Tuning a nanobody against a lytic cellulose monooxygenase

The target is a lytic cellulose monooxygenase (C4-dehydrogenating) from leotiomyceta.

Target sequence: MKSSALLPLLSSGVLAHYFFPNTVVNGVQSAEWEFIRETNNNPGAEPVEDLSSTFLRCFEKPGRPPSAVLPVTAGSTVGFTSSNSMGHPGPVLFYMARVPDGEDVTTWDPVGDVWFKIDQHGDLGGPYPAFETEMREISTTIPKTLPNGDYLLRAEHIGLHAYGTPQFYIACAQVEVSGGGNGTPGPLVAFPGEYSKEDPGLAVNIYAASQRYEYPGPEVWSG

Starting nanobody, numbered sequentially along the chain: QVQLVESGGGLVQAGGSLRLSCAASGFTFSRSPMWWYRQAPGKEREWVAAINPYGIATWYADSVKGRFTISRDNAKNTVYLQMNSLKPEDTAVYYCNVKKLGKNYLVIDYWGQGTQVTVSA

Modelled complex:
């Protein structure tokens, strides 16, 4: 067992580990796991550390109860609340995967090259990696030209505080996109598969690096 | 509201020393990286030094490495720049800087008003 001192007291702010149980749309926070596939780290809050793990897709808890589908409009903002203050420095990344026609968004397993990156942020742009910490929510905007349909929206925060051992905090919301356009999302990548331990954005010692941060993964498709 | 106030500048002969201070307020200083920049007349603003939130890691531009030392006191919400072995080319307005994620995750730079350092030959 990857050890994490579990201490679930009356306050969620005790540990530096977290999960993303709620969506926020138009200032309205969902119930826990209402639109997000319950993650395997509930309640222990352990990250994914194994780059070959299928948990890199959506970190889904085996046997999770069904989650609902969140209607969203292309161009709108979707937030993910954190169960705890996000104390680890590192980037925020968002990917989407289109559910194929005939598949059920609530059960579809996103195997293969199905993921495209829609957003990345958090590096403060100095001549060395620097990140804000202590966020309680991360969010992204659905690209305006995204074709209508059902998608998984993958939120990811990567903790880079322990050189050589990046920590991945991942959750997927199930969304139905309307009001979009005729864009062609890409490049498409796979999880696991896209990240390697040699990636400059993962193999970085953020306390000693003298170069700009390089986000892992493909280029952003912004629509 | 983020506020940065630099002090400690002045006129000094080459080879001399100065210690700049920057008092910070309006944000959680102890969790924020801090930067020093400078701008000489007719030149673009250039980076000088940086320090991580806990003061464990520091970075310097090549032109000042070995002569300048950045430090911070999180109990006083203050970042410092100790400048030794000053040269006429160090003459500039020195700015304290903090970078924050703003609306839509755009990085916003906050600057103080600056403090003038003049190094005479």

All structures and binding effects here are computed estimates that only experiments could confirm.

Problem: The binder's N52, in CDR2, only grazes target Y207. How does mutating N to R at position 52 change binding?

Solution: It is predicted to erode binding severely, so the starting design remains the parent sequence. The variant has no reliable modelled position on the target. A long, charged arginine may fit poorly in place of a compact asparagine, but there are no contacts to confirm this.

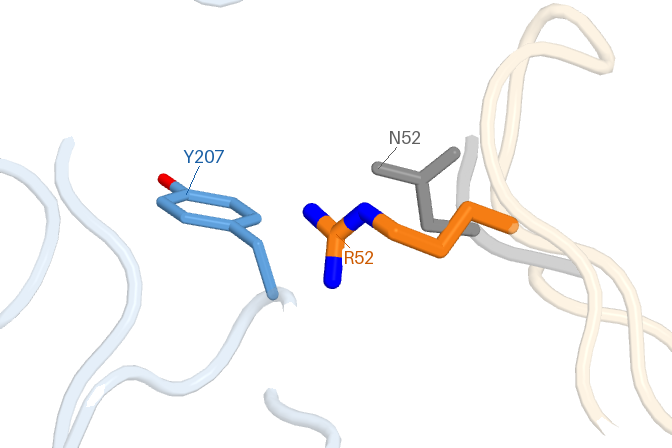
N to R at position 52 near target Y207, with the old side chain in gray, the new one in orange and the target in blue. Each close-up shows one of several predicted models, with close polar atoms joined by dashes; the text goes by what most predictions agree on, which may be fewer bonds.

Problem: The binder's L106, in CDR3, makes no lasting contact with the target. What is the impact of L to E at position 106 on binding strength?

Solution: Predicted binding strength increases, and E106 joins the parent sequence. The glutamate makes no lasting contact either, so the contacts do not explain the gain. Possibly a charged side chain suits a spot outside the interface better than a greasy one.

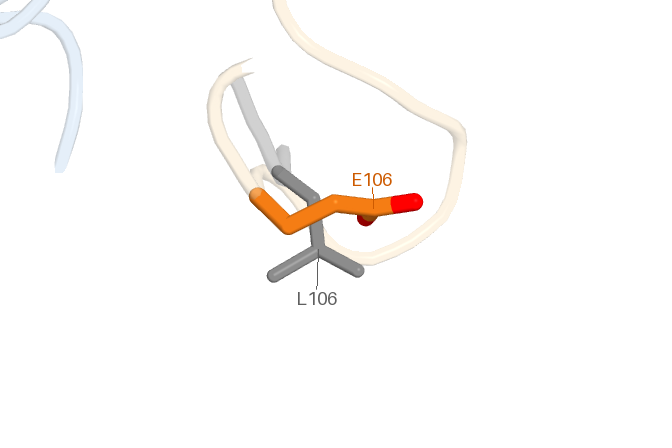
L to E at position 106, with no target residue close enough to draw.

Problem: With E106 in place, the binder's N52 still just brushes target Y207. Does N to R at position 52 push affinity up or down in this background?

Solution: Down, and by a lot, according to the prediction. This time the arginine rests against target Y207, yet the closer contact brings no benefit. The repeated loss suggests that its size or charge is unwelcome here, and N52 stays.

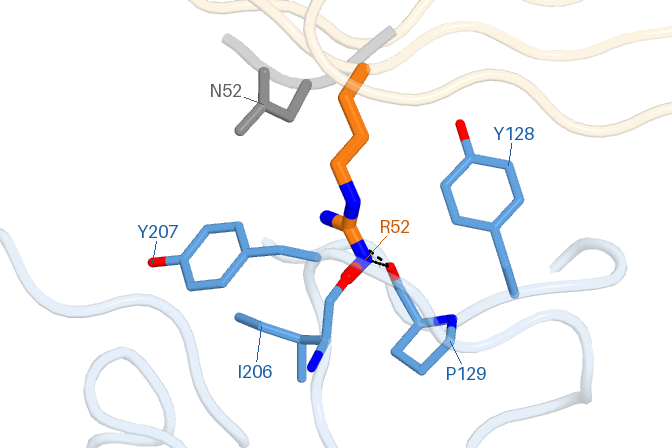
N to R at position 52, with target Y128, P129, I206 and Y207.

Problem: The binder's L101, in CDR3, sits against target L124. Might a variant with L to W at position 101 be expected to bind more poorly?

Solution: Yes, poorer binding is expected, and L101 is kept. The tryptophan spreads across target H121, G122, D123 and L124. In CDR1, binder R31 gains a backbone hydrogen bond with target T133, and binder P33 meets target F131 and E132. A broader footprint need not be a better fit, and the bulky ring may disturb a snug pairing of leucines.

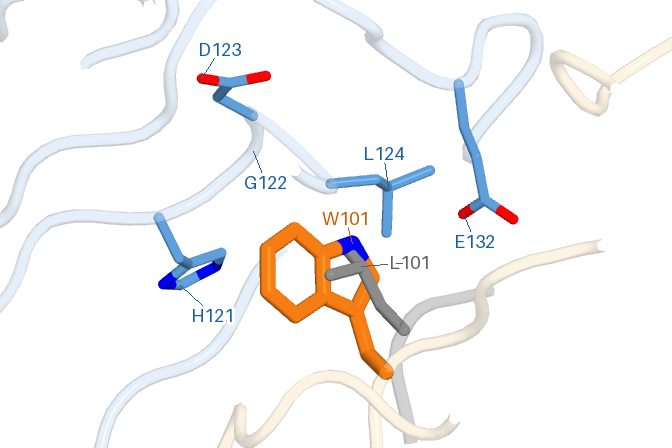
L to W at position 101, with target H121, G122, D123, L124 and E132.

Problem: The binder's I56, in CDR2, has no consistent partner on the target. Should a variant with I to F at position 56 bind worse than the parent sequence?

Solution: No, it is predicted to bind better, and F56 is carried forward. The phenylalanine lies against Y207 in a target loop, probably because its ring reaches farther than isoleucine and suits an aromatic neighbor. Meanwhile, target Y128 trades its contact with binder W47 for contacts with binder W35 and A50.

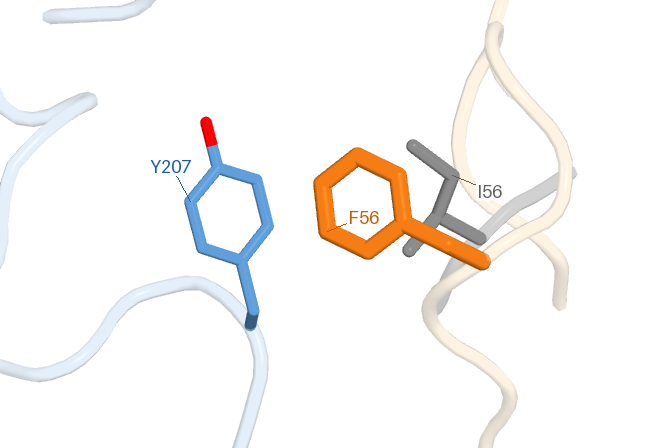
I to F at position 56, with target Y207.

Problem: The binder's A50, in CDR2, touches target Y128. With A to K at position 50, would the binder hold on more firmly?

Solution: No, its modelled grip is about as firm as before, so A50 remains. The lysine hydrogen bonds to the backbone of target Y128 and P129. Binder W35 gains a hydrogen bond to the backbone of target G126 and gives up target Y128, which binder W47 picks up. The new bonds may only repay the cost of taking a charged group out of water.

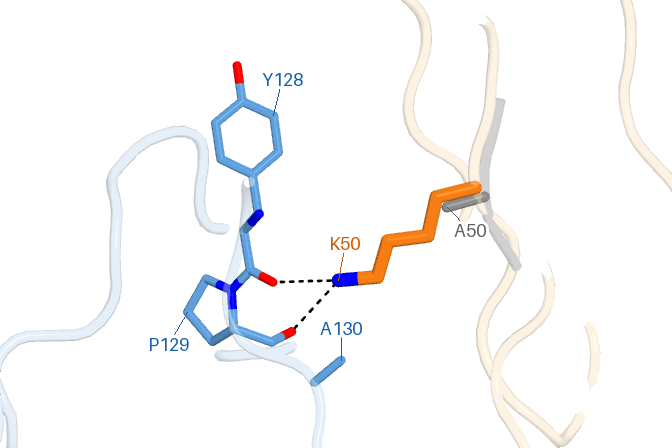
A to K at position 50, with target Y128, P129 and A130.

Problem: The binder's K99, in CDR3, leans on target L124. What does K to L at position 99 do to binding?

Solution: It sharply erodes predicted binding, and the parent sequence keeps K99. Leucine still touches target L124, and binder R31 and Y54 even gain hydrogen bonds to target E134, so the contacts leave the drop unexplained. Lysine's charge or its slender, flexible shape may matter in a way a branched leucine cannot replace.

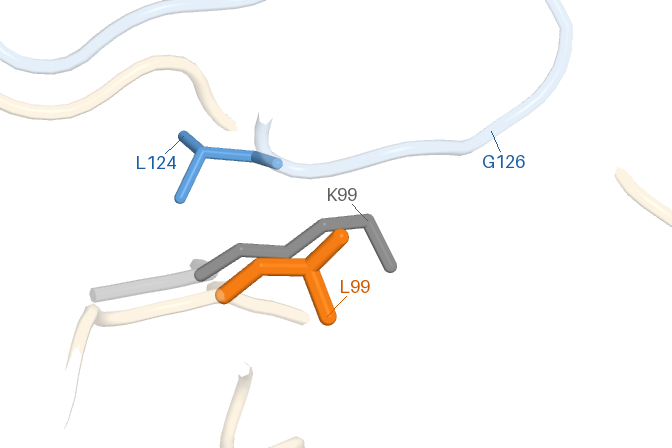
K to L at position 99, with target L124 and G126.

Problem: The binder's K100, in CDR3, forms a salt bridge with target E132. What impact does K to R at position 100 have on binding strength?

Solution: Computed binding strength is essentially unaffected, and K100 stays. Arginine makes the same salt bridge, which suggests that either positive side chain will serve. Elsewhere, binder K99 meets target G126, and target Y128 exchanges binder W35 and A50 for W47.

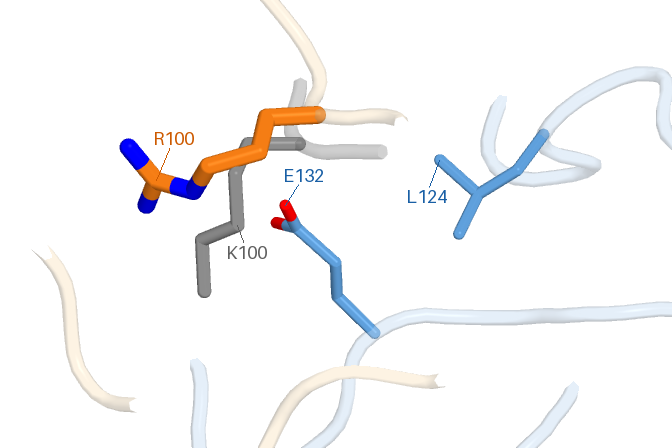
K to R at position 100, with target L124 and E132.

Problem: The binder's W35, in CDR1, lies against target L124, Y128 and A130. Would you say W to Q at position 35 moves affinity up or down?

Solution: Neither direction, the prediction suggests, and W35 is retained. Glutamine loses target L124 and A130 but both touches and hydrogen bonds to target Y128, which also gains contact with binder W47. These interactions may offset the loss of the large ring.

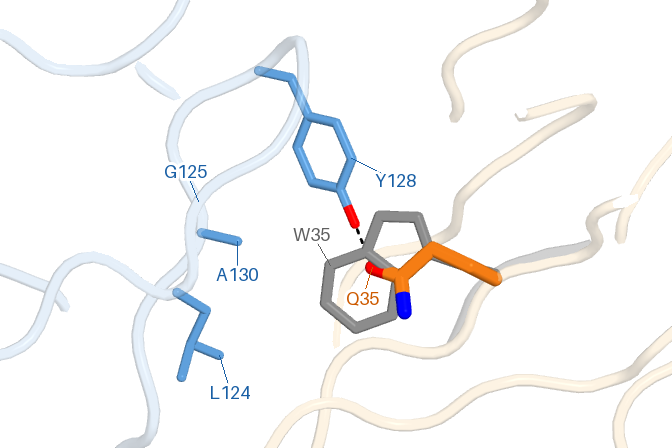
W to Q at position 35, with target L124, G125, Y128 and A130.

Problem: The binder's R31, in CDR1, rests on target E134. Might R to G at position 31 be expected to weaken binding?

Solution: No, much better binding is expected, and this variant becomes the parent sequence. The backbone of G31 hydrogen bonds to the backbone of target T133. Binder T28 now touches target E134, binder S30 hydrogen bonds to that same glutamate, and binder P33 reaches target F131, while binder W35 and A50 let go of target Y128.

Removing the long side chain plausibly lets CDR1 settle against this target loop. The backbone bond is unlikely to be the whole story, since it also appears in the W101 variant, which is predicted to lose affinity.

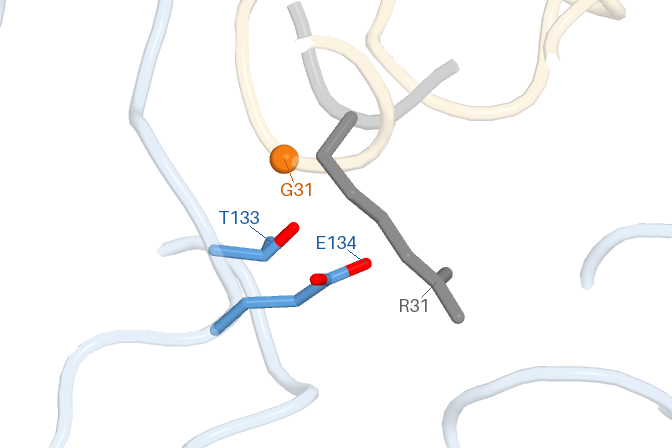
R to G at position 31, with target T133 and E134.

Problem: The binder's F56, in CDR2, presses against target Y207. Should a variant with F to A at position 56 bind worse than the parent sequence?

Solution: Yes, it is predicted to bind worse, so F56 is kept. Alanine loses target Y207 and only skims target S4. Binder W59 also loses its hydrogen bond to the backbone of target A209, although binder Y54 now touches and hydrogen bonds to target T133. With both alanine and isoleucine trailing phenylalanine, a ring that reaches the target's tyrosine looks like the useful feature.

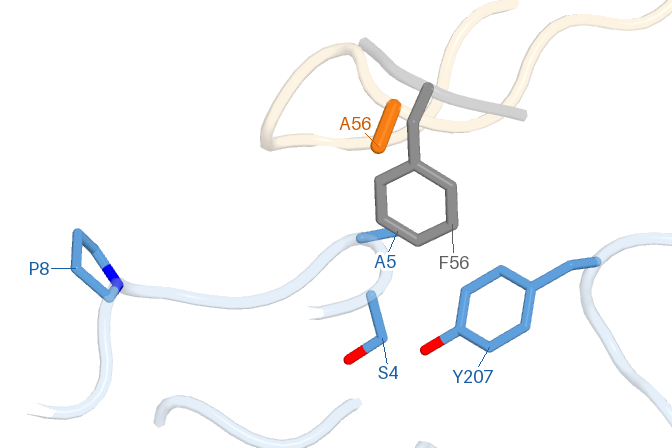
F to A at position 56, with target S4, A5, P8 and Y207.

Problem: The binder's S30, in CDR1, hydrogen bonds to target E134. Given S to R at position 30, would the binder hold the target more firmly?

Solution: No, it is modelled to hold about as firmly as before, and S30 stays. Arginine forms a salt bridge with target E134, and binder Y54 gains hydrogen bonds to target T133 and E134, but binder T28 loses its contact with that glutamate. This may be an even trade, since salt bridges near water often add little.

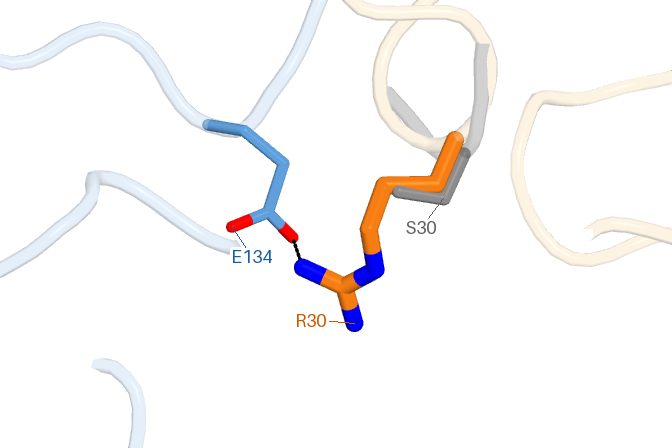
S to R at position 30, with target E134.

Problem: The parent sequence now carries G31, and its K99 still sits against target L124. How does K to L at position 99 change binding in this setting?

Solution: It again erodes predicted binding badly, and K99 remains. Leucine keeps the contact with target L124, and binder L101 gains one with target G122. However, binder P33 leaves target E132, and binder W35 and Y105 lose their hydrogen bonds to the backbone of target G126 and T140, respectively. The contact changes differ from the earlier attempt, so the common cause may lie in how lysine supports the binder's own shape or charge.

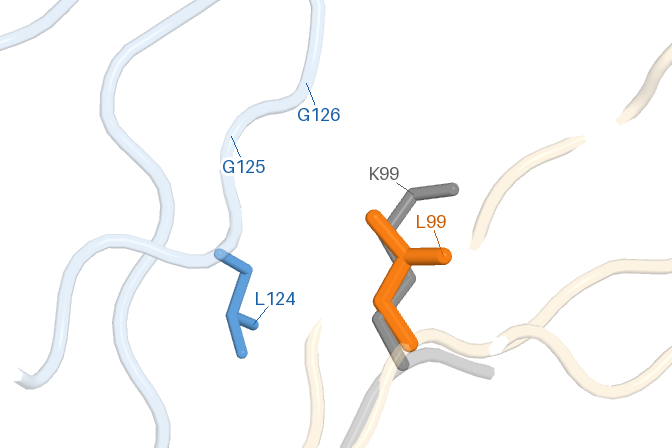
K to L at position 99, with target L124, G125 and G126.

Problem: The binder's V107, in CDR3, also touches target L124. What is the effect of V to W at position 107 on binding strength?

Solution: Predicted binding strength falls steeply, so V107 is kept. Tryptophan contacts target L124, G125 and R212, while binder W35 loses its hydrogen bond to the backbone of target G126. As at position 101, a large ring probably crowds the cluster around the target's leucine.

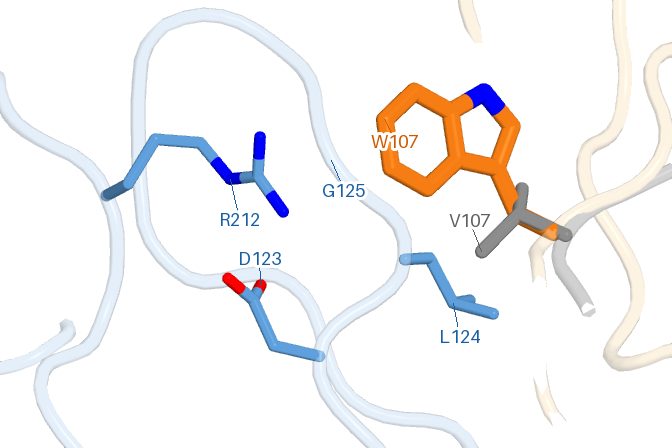
V to W at position 107, with target D123, L124, G125 and R212.

The best design carries R to G at position 31, I to F at position 56 and L to E at position 106. It has a confidently modelled interface and is predicted to bind far better than the starting nanobody.

Final sequence: QVQLVESGGGLVQAGGSLRLSCAASGFTFSGSPMWWYRQAPGKEREWVAAINPYGFATWYADSVKGRFTISRDNAKNTVYLQMNSLKPEDTAVYYCNVKKLGKNYEVIDYWGQGTQVTVSA

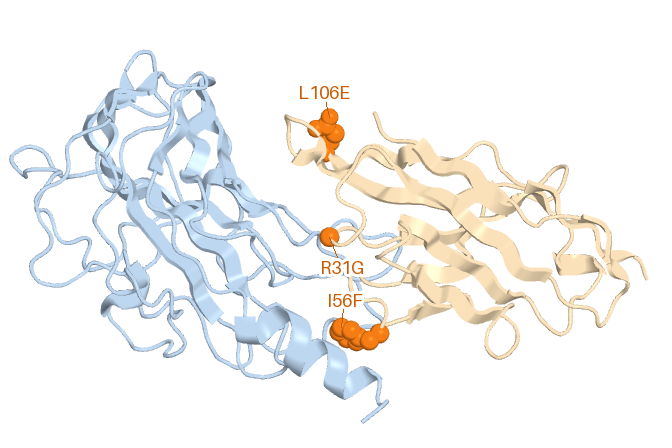
The whole final complex, with the target in pale blue, the binder in pale orange and the side chains that differ from the start as orange spheres.

The predictions favor a binder that surrounds target L124 without crowding it, using P33, W35, K99, L101 and V107. Lysine is preferred at 99, and modest hydrophobic side chains at 101 and 107. Around target Y128 and Y207, the modelled interface is largely aromatic, with binder W47, W59 and F56, though only the last of these was varied.

Along the target loop from E132 to E134, the predictions favor glycine at binder position 31, and accept serine or arginine at 30 and lysine or arginine at 100. Binder Y105, never mutated, hydrogen bonds to the target strand at S139 and T140, and glutamate is favored over leucine next door at 106. Glutamine at 35 and lysine at 50 are tolerated without a gain. The choices to avoid, as computed, are arginine at 52, alanine at 56, leucine at 99 and tryptophan at 101 or 107, even where they add contacts.